# Antibody Fv variants against sirohydrochlorin cobaltochelatase

The target is sirohydrochlorin cobaltochelatase from Planctomycetota.

Target sequence: MSAAILLIAHGSRRPAANQDLVQLAVMLRPKVPGKIVEVAYLELAEPTIPEGLEKCRQSGAREIDMLPWFLSAGSHVTDDLSRFRDQFASEHPGLTVTLRPPVGLHPLMTDILLARLGERL

Starting Fv, with heavy (HC) and light (LC) chains each numbered sequentially: VH: QVQLVQSGAEVKKPGASVKVSCKAFGYTFTDYGIHWVRQAPGQGLEWVGWINSNDGNTNYAQKFQGRVTMTRDTSISTAYMELSRLRSDDTAVYYCARKEEFFAAWDIWGQGTMVTVSS VL: DIQMTQSPSSVSASVGDRVTIACRASESIRSWLNWYQQRPGKAPQLLIYAADTLQSGVPSRFSGSGSGTDFTLTINSLQPEDFATYYCQQQFSPTKTFGGGTKLEIK

Predicted starting complex, target first:
């Protein structure tokens, strides 16, 4: 298989917060059978985005989708992610690396909010 | 107690190979990667490479590409570094170190293995 | 590979002094910079990771700062056990690199 998804979180000094992205990858894998699913962090945690991209490549991916798990992304974050994409693509000319929009203002977010209204902590 | 214990000193001739072991104690071996670093006498630290203890993926420094092989045996919690076609400038102490899961910390190092290459 | 340049290569200082060691990366490594201490005949020991985070058990007289390409290790009120060689190391790229080291000697 030649396609991968790199899930990207901001990163946290709290290991439990970083583990949420790992668990999201576990939840995603059955929904994208045959795709490689890896994780990376923008700050504060590893794997770094270059490490995550390299893991995808070493696992056989020829196409990598960078999928930010952010509620919003300012211009500095978007610029940083674009630089990671461009640098990795330049280092590996046979790969396609695509930066996808963050999760943020997606219409399905309202469905998530409504589902959460029905849950207790 | 968490520790990494390395195999003993080796004396080799040019052209031979050496295989250094690094056995983990006191933690779940497959949860941490193992880095290998060498230090020639009187010199600084030089990264050789890394192995993912769980899946066996490796990254090597360019200088060692084609001469180094890193492996592990999860059943005995042991990582290995093999360096082939040895030459005198490979004489060094070789260290293994583990890397924490999410953070860049290499918190536990082995005691080092002296490899001497002499004709 | 990302090149790491340390300066100075050596420094002489007295107990009680403040010492600053610099490390520069050839390209941005954001905050993925570690500092290690190595005493003669011993394995390196982690002092600081993520540029400014002290490893557990490291005395508070050690501090790290910087981001991007320029980083600093500072030792306040130098103690006899601090005479060692110090290395910076980047963890940002898949291939890791060390600085050349800074030897801290007793004056």
């Amino acid at each position: 298989m030649s396609a991968a998804i790199l899930l990207i979180a901001h990163g946290s000094r709290r290991p439990a917060a970083n583990q949420d992205l790992v668990q999201l990858a576990v939840m995603l894998r059955p929904k994208v059978p045959g795709k490689i699913v890896e994780v990376a962090y923008l700050e504060l945690a590893e794997p770094t985005i270059p490490e995550g991209l390299e893991k995808c490549r070493q696992s056989g991916a020829r196409e990598i989708d960078m999928l930010p798990w952010f509620l919003s992304a300012g211009s500095h974050v978007t610029d940083d992610l674009s630089r990671f994409r461009d640098q990795f693509a330049s280092e590996h000319p046979g790969l396609t690396v695509t930066l996808r929009p963050p999760v943020g203002l997606h219409p399905l977010m309202t469905d998530i909010l409504l589902a959460r209204l029905g849950e207790r902590l | 107690q968490v520790q990494l214990v390395q195999s003993g000193a080796e004396v080799k001739k040019p052209g031979a190979s050496v295989k250094v072991s690094c056995k983990a104690f006191g933690y779940t071996f497959t949860d941490y990667g193992i880095h290998w670093v060498r230090q020639a006498p009187g010199q600084g630290l030089e990264w050789v490479g890394w192995i993912n203890s769980n899946d066996g993926n490796t990254n090597y420094a360019q200088k060692f590409q084609g001469r180094v092989t890193m492996t592990r045996d999860t059943s005995i919690s042991t990582a290995y570094m093999e360096l082939s076609r040895l030459r005198s400038d490979d004489t060094a102490v070789y260290y293994c170190a583990r890397k924490e899961e999410f953070f860049a910390a290499w918190d536990i190092w082995g005691q080092g293995t002296m490899v001497t290459v002499s004709s | 590979d990302i090149q790491m340049t340390q300066s100075p290569s050596s420094v002489s200082a007295s107990v009680g002094d403040r010492v600053t060691i610099a490390c520069r990366a050839s390209e941005s490594i954001r905050s993925w910079l570690n500092w290690y201490q190595q005493r003669p005949g011993k394995a390196p020991q982690l002092l600081i990771y993520a540029a400014d985070t002290l490893q557990s058990g490291v005395p508070s007289r050690f501090s790290g700062s910087g981001s991007g390409t320029d980083f600093t290790l500072t030792i306040n009120s130098l103690q006899p056990e601090d005479f060692a060689t110090y290395y910076c190391q980047q963890q940002f790229s898949p291939t890791k690199t060390f600085g050349g080291g800074t030897k801290l000697e007793i004056k």

All structures and outcomes here come from computational predictions of the interface, not from measurement.

## The CDR-H3 tip

The first mutant changes HC phenylalanine 102 to arginine and ranks far worse than the starting design, which remains the template. The phenylalanine nestles among target Pro15, Asn18, Gln19, Val22 and Tyr41, while its backbone hydrogen-bonds to that of target Glu46. The mutant cannot be placed reliably, perhaps because a flexible, charged side chain fits this patch poorly.

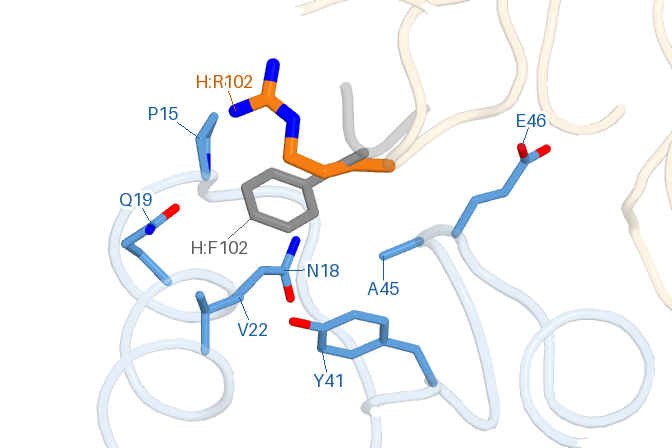
HC phenylalanine 102 (gray) to arginine (orange), overlaid on the template pose, with target residues including Pro15, Val22 and Tyr41 in blue. These views use one predicted model apiece and draw its polar contacts as dashes; some don't hold up in repeat predictions, and the text doesn't count them.

Combining HC phenylalanine 102 to aspartate with LC proline 94 to lysine is predicted to be severely damaging. In the template, this CDR-L3 proline rests against target Pro50, Glu51 and Glu54. Two packing residues thus become charged at once, and no dependable pose emerges. Their separate effects are unknown.

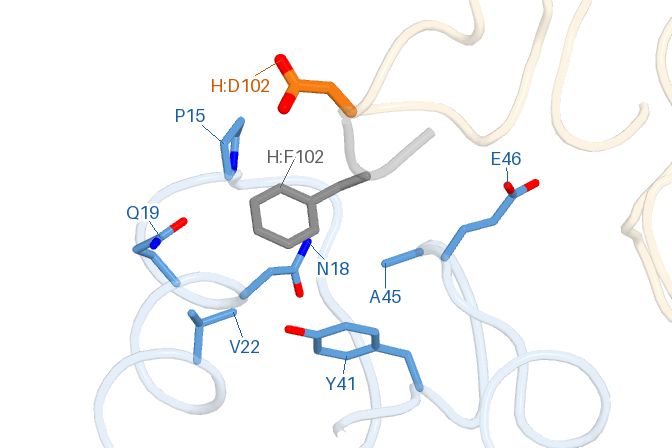
HC phenylalanine 102 to aspartate, overlaid on the template pose near target Pro15, Gln19 and Tyr41.

## CDR-H2 and neighboring CDR-H3 positions

Changing HC asparagine 57 to tyrosine gives a predicted gain, and this mutant becomes the template. The CDR-H2 asparagine only grazes target Lys55 and Gln58, whereas tyrosine packs against both. Its broad ring probably offers more surface to the aliphatic stems of these polar helix residues.

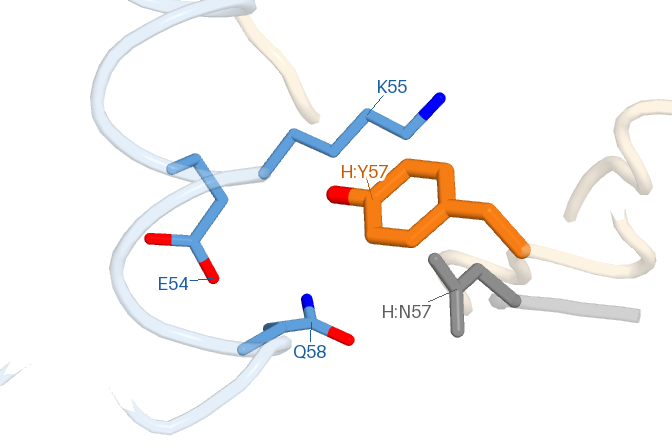
HC asparagine 57 to tyrosine beside target Glu54, Lys55 and Gln58.

A mutant with HC asparagine 52 to proline, HC threonine 58 to arginine and HC phenylalanine 103 to arginine ranks worse. HC position 52 loses its faint contact with target Lys55, and HC position 58 still just brushes target Gln58. HC Arg103 gives up the ring's packing on target Arg13 and Pro15, only skimming target Arg13 and Glu46. Lost packing and neighboring positive charges may contribute, but no substitution is tested alone.

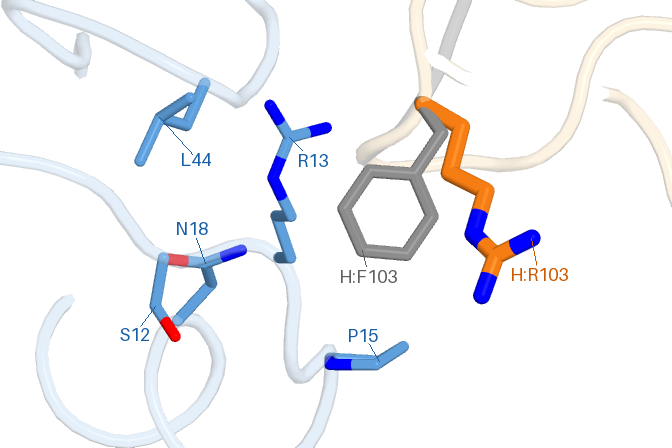
HC phenylalanine 103 to arginine near target Arg13 and Pro15.

Together, HC tyrosine 57 to phenylalanine, HC asparagine 59 to histidine and HC phenylalanine 102 to tyrosine produce a large predicted loss. In the template, HC Asn59 hydrogen-bonds to target Gln58, and both rings provide packing. The mutant has no trustworthy pose to show what fails, though each substitution looks conservative.

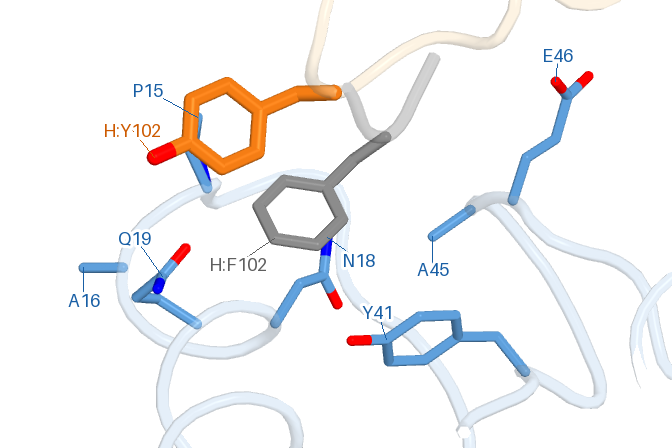
HC phenylalanine 102 to tyrosine, overlaid on the template pose near target Pro15, Asn18 and Tyr41.

## The target loops around Arg13 and Glu46

Pairing HC alanine 104 to leucine with LC threonine 53 to aspartate is predicted to be strongly deleterious. The CDR-H3 alanine lightly touches target Glu46, and the CDR-L2 threonine hydrogen-bonds to target Arg13. The mutant's placement is too uncertain to reveal what replaces these contacts.

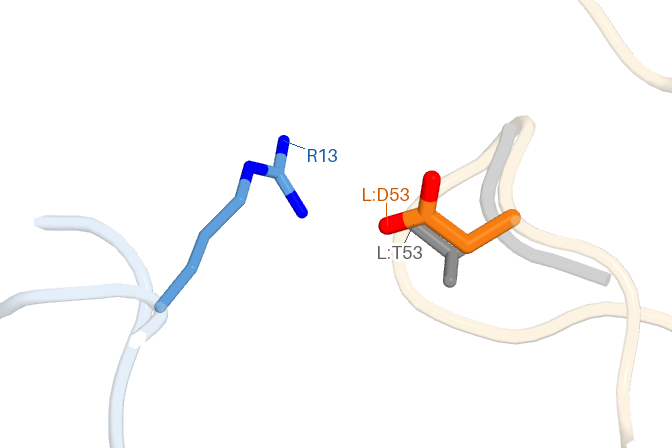
LC threonine 53 to aspartate, overlaid on the template pose beside target Arg13.

On its own, HC alanine 104 to leucine ranks far worse. Leucine reaches target Ala45, but neighboring HC Phe103 stops packing against target Arg13, suggesting that the extra bulk disturbs CDR-H3 in this template. The leucine could therefore account for the preceding loss.

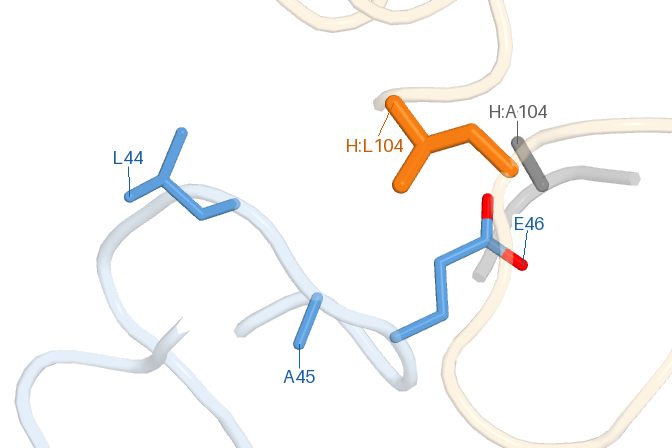
HC alanine 104 to leucine beside target Leu44, Ala45 and Glu46.

The combination of HC asparagine 52 to aspartate, LC tryptophan 32 to phenylalanine and LC threonine 53 to aspartate is predicted to be advantageous, and all three enter the template. LC Asp53 forms a salt bridge with target Arg13 in place of a hydrogen bond. The smaller CDR-L1 ring keeps its packing against target Glu43, Glu46 and Thr48, while HC position 52 stays in marginal contact with target Lys55. Better charge matching is plausible, but the gain belongs to the set.

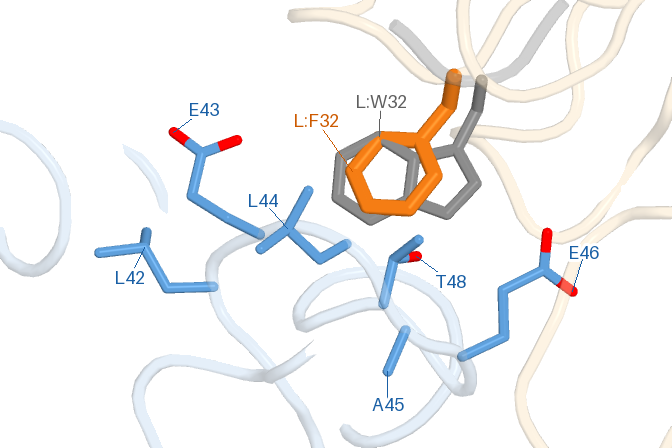
LC tryptophan 32 to phenylalanine near target Glu43, Glu46 and Thr48.

Changing LC aspartate 53 to serine is predicted to be neutral, so aspartate stays. Serine trades the salt bridge to target Arg13 for a hydrogen bond. A small polar partner appears sufficient, which cautions against crediting the previous gain to that salt bridge alone.

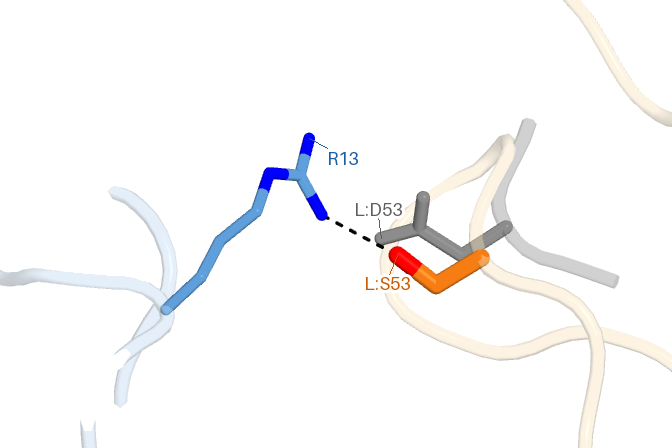
LC aspartate 53 to serine beside target Arg13.

## CDR-H3 and the adjoining LC loops

Introduced together, HC glutamate 101 to aspartate, LC glutamine 91 to asparagine and LC serine 93 to histidine are predicted to be tolerated without gain, leaving the template unchanged. The shorter acid loses faint contacts with target Gln19, Val22 and Glu46. In CDR-L3, LC position 91 still skims target Glu46, Thr48 and Glu51, and LC position 93 target Glu51. A hydrogen bond appears between HC Asn59 and target Gln58, with no net benefit.

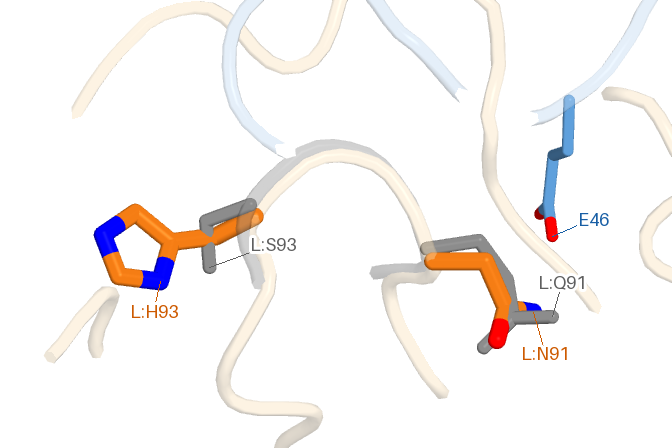
LC glutamine 91 to asparagine and LC serine 93 to histidine, with target Glu46.

With HC phenylalanine 103 to glutamine and LC aspartate 52 to glutamate, the mutant ranks better and becomes the template. Glutamine exchanges packing on target Arg13 and Pro15 for a hydrogen bond to that arginine's backbone. LC position 52 loses its salt bridge to the same arginine and keeps no stable contact. A neutral amide may suit this target loop, although neither substitution is isolated.

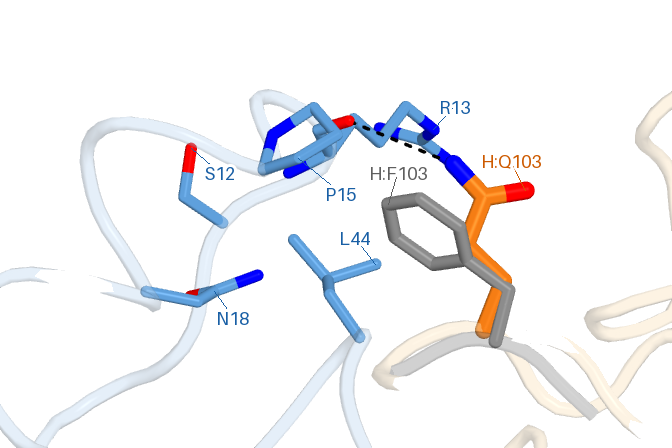
HC phenylalanine 103 to glutamine near target Ser12, Arg13 and Pro15.

The substitution of HC glutamate 101 to glutamine ranks about level with the template and is not kept. Both side chains graze target Gln19 and Glu46, and glutamine also brushes target Val22. Charge seems to matter little at this peripheral position.

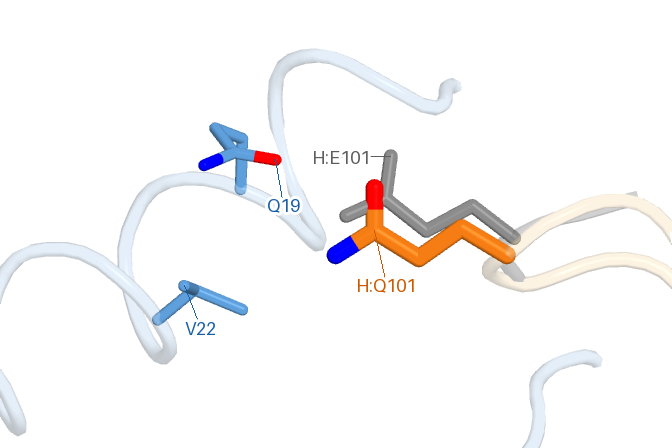
HC glutamate 101 to glutamine near target Gln19 and Val22.

Joining HC lysine 99 to arginine with HC phenylalanine 102 to valine brings a predicted loss. Arginine keeps the packing and salt bridge at target Glu46 and adds a bridge to target Glu51. Valine retains much of the ring's packing but misses target Val22, and the backbone hydrogen bond moves from target Glu46 to Asn18. Elsewhere, HC Gln103 gains packing on target Pro15, and LC Phe32 shifts from target Glu46 to Leu42. Valine may underfill the patch, but the arginine could share responsibility.

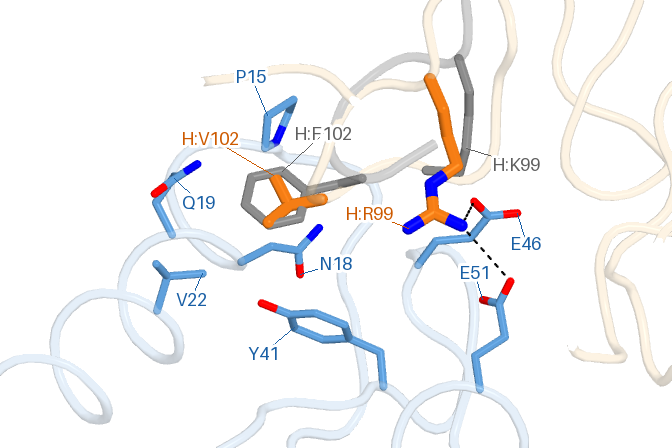
HC lysine 99 to arginine and HC phenylalanine 102 to valine, near target Val22, Tyr41, Glu46 and Glu51.

The pairing of HC alanine 104 to leucine with HC alanine 105 to tyrosine is predicted to be beneficial, and both join the template. Where HC Ala104 packs only against target Glu46, leucine covers target Leu44, Ala45 and Glu46. LC Lys96 gains a salt bridge to target Glu46, while LC Phe32 leaves that residue for target Leu42.

HC position 105 has no persistent target contact before or after, so the contacts do not settle why leucine fares differently here. The tyrosine may support the loop, or substitutions adopted in between, such as HC Gln103, may make room.

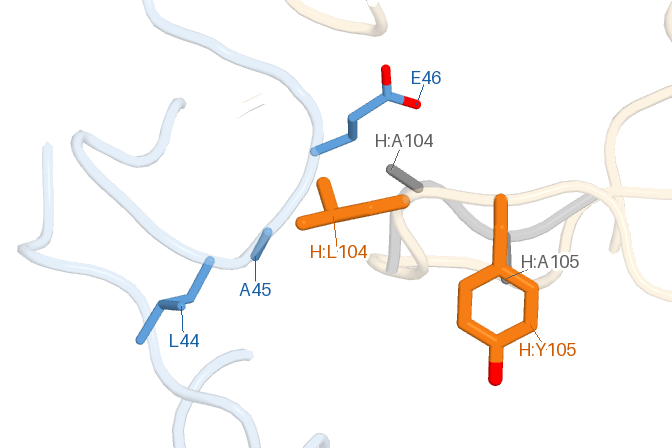
HC alanine 104 to leucine and HC alanine 105 to tyrosine, with target Leu44, Ala45 and Glu46.

## CDR-L1, CDR-L3 and the central loop

Changing LC arginine 30 to isoleucine is predicted to be highly damaging. The CDR-L1 arginine lies against target Leu42 and forms salt bridges with target Glu43 and Asp80. Isoleucine packs only on target Phe84, a hydrophobic contact that apparently cannot replace a long cationic side chain spanning both acids.

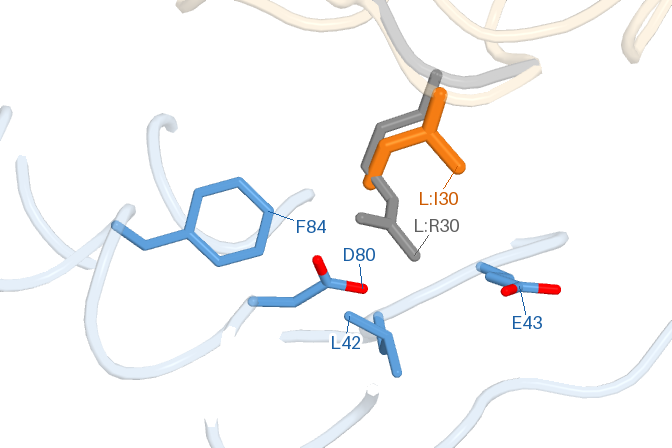
LC arginine 30 to isoleucine among target Leu42, Glu43, Asp80 and Phe84.

A mutant carrying HC phenylalanine 102 to proline, HC leucine 104 to aspartate and LC proline 94 to glutamate ranks far worse. All three original residues pack against the target, and no reliable pose remains. The new acids might repel target Glu46, Glu51 and Glu54, and proline might distort CDR-H3, but these effects cannot be separated.

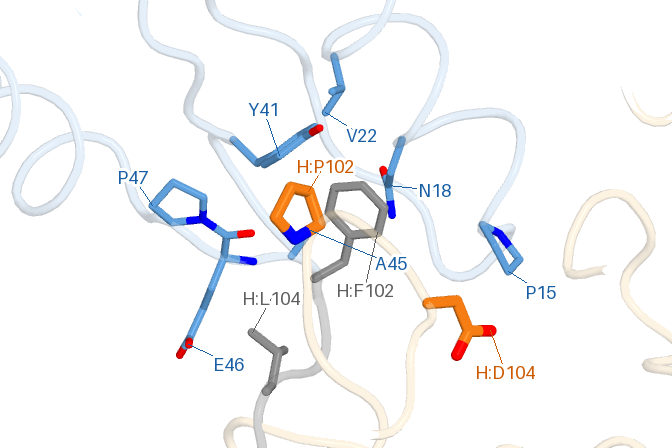
HC phenylalanine 102 to proline and HC leucine 104 to aspartate, overlaid on the template pose near target Tyr41, Ala45 and Glu46.

## The whole interface

The best design is the template that gains HC Leu104 and HC Tyr105. It also carries HC Asp52, Tyr57 and Gln103, and LC Phe32, Glu52 and Asp53. It ranks far better than the start, with a confidently predicted interface.

Its sequence: VH: QVQLVQSGAEVKKPGASVKVSCKAFGYTFTDYGIHWVRQAPGQGLEWVGWIDSNDGYTNYAQKFQGRVTMTRDTSISTAYMELSRLRSDDTAVYYCARKEEFQLYWDIWGQGTMVTVSS VL: DIQMTQSPSSVSASVGDRVTIACRASESIRSFLNWYQQRPGKAPQLLIYAAEDLQSGVPSRFSGSGSGTDFTLTINSLQPEDFATYYCQQQFSPTKTFGGGTKLEIK

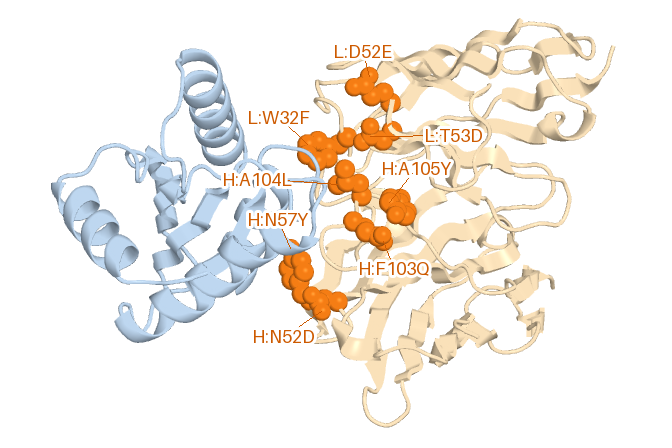
The final complex, with the target pale blue, the binder pale orange and side chains that differ from the start as orange spheres.

The predictions favor positive side chains facing the target's acids: LC Arg30 at target Glu43 and Asp80, HC Lys99 at target Glu46, and LC Lys96 at target Glu46 and Glu51. Of these, only LC Arg30 is tested alone. For packing, they favor HC Phe102 between the target's Pro15 helix and Tyr41, and HC Tyr57 against target Lys55 and Gln58. HC Leu104 is favored only in the later setting that includes HC Gln103 and HC Tyr105.

Near target Arg13, polar partners fare well, with either aspartate or serine at LC position 53. The modelled interface also rests on packing by LC Phe32, Phe92 and Pro94, and on polar contacts from HC Asp55 to target Lys55, LC Glu27 to target Gln87 and LC Gln91 to target Glu46, none tested singly.

The predictions argue against replacing HC Phe102, especially with a charged residue, making LC position 30 hydrophobic, or enlarging HC position 104 without regard to its neighbors.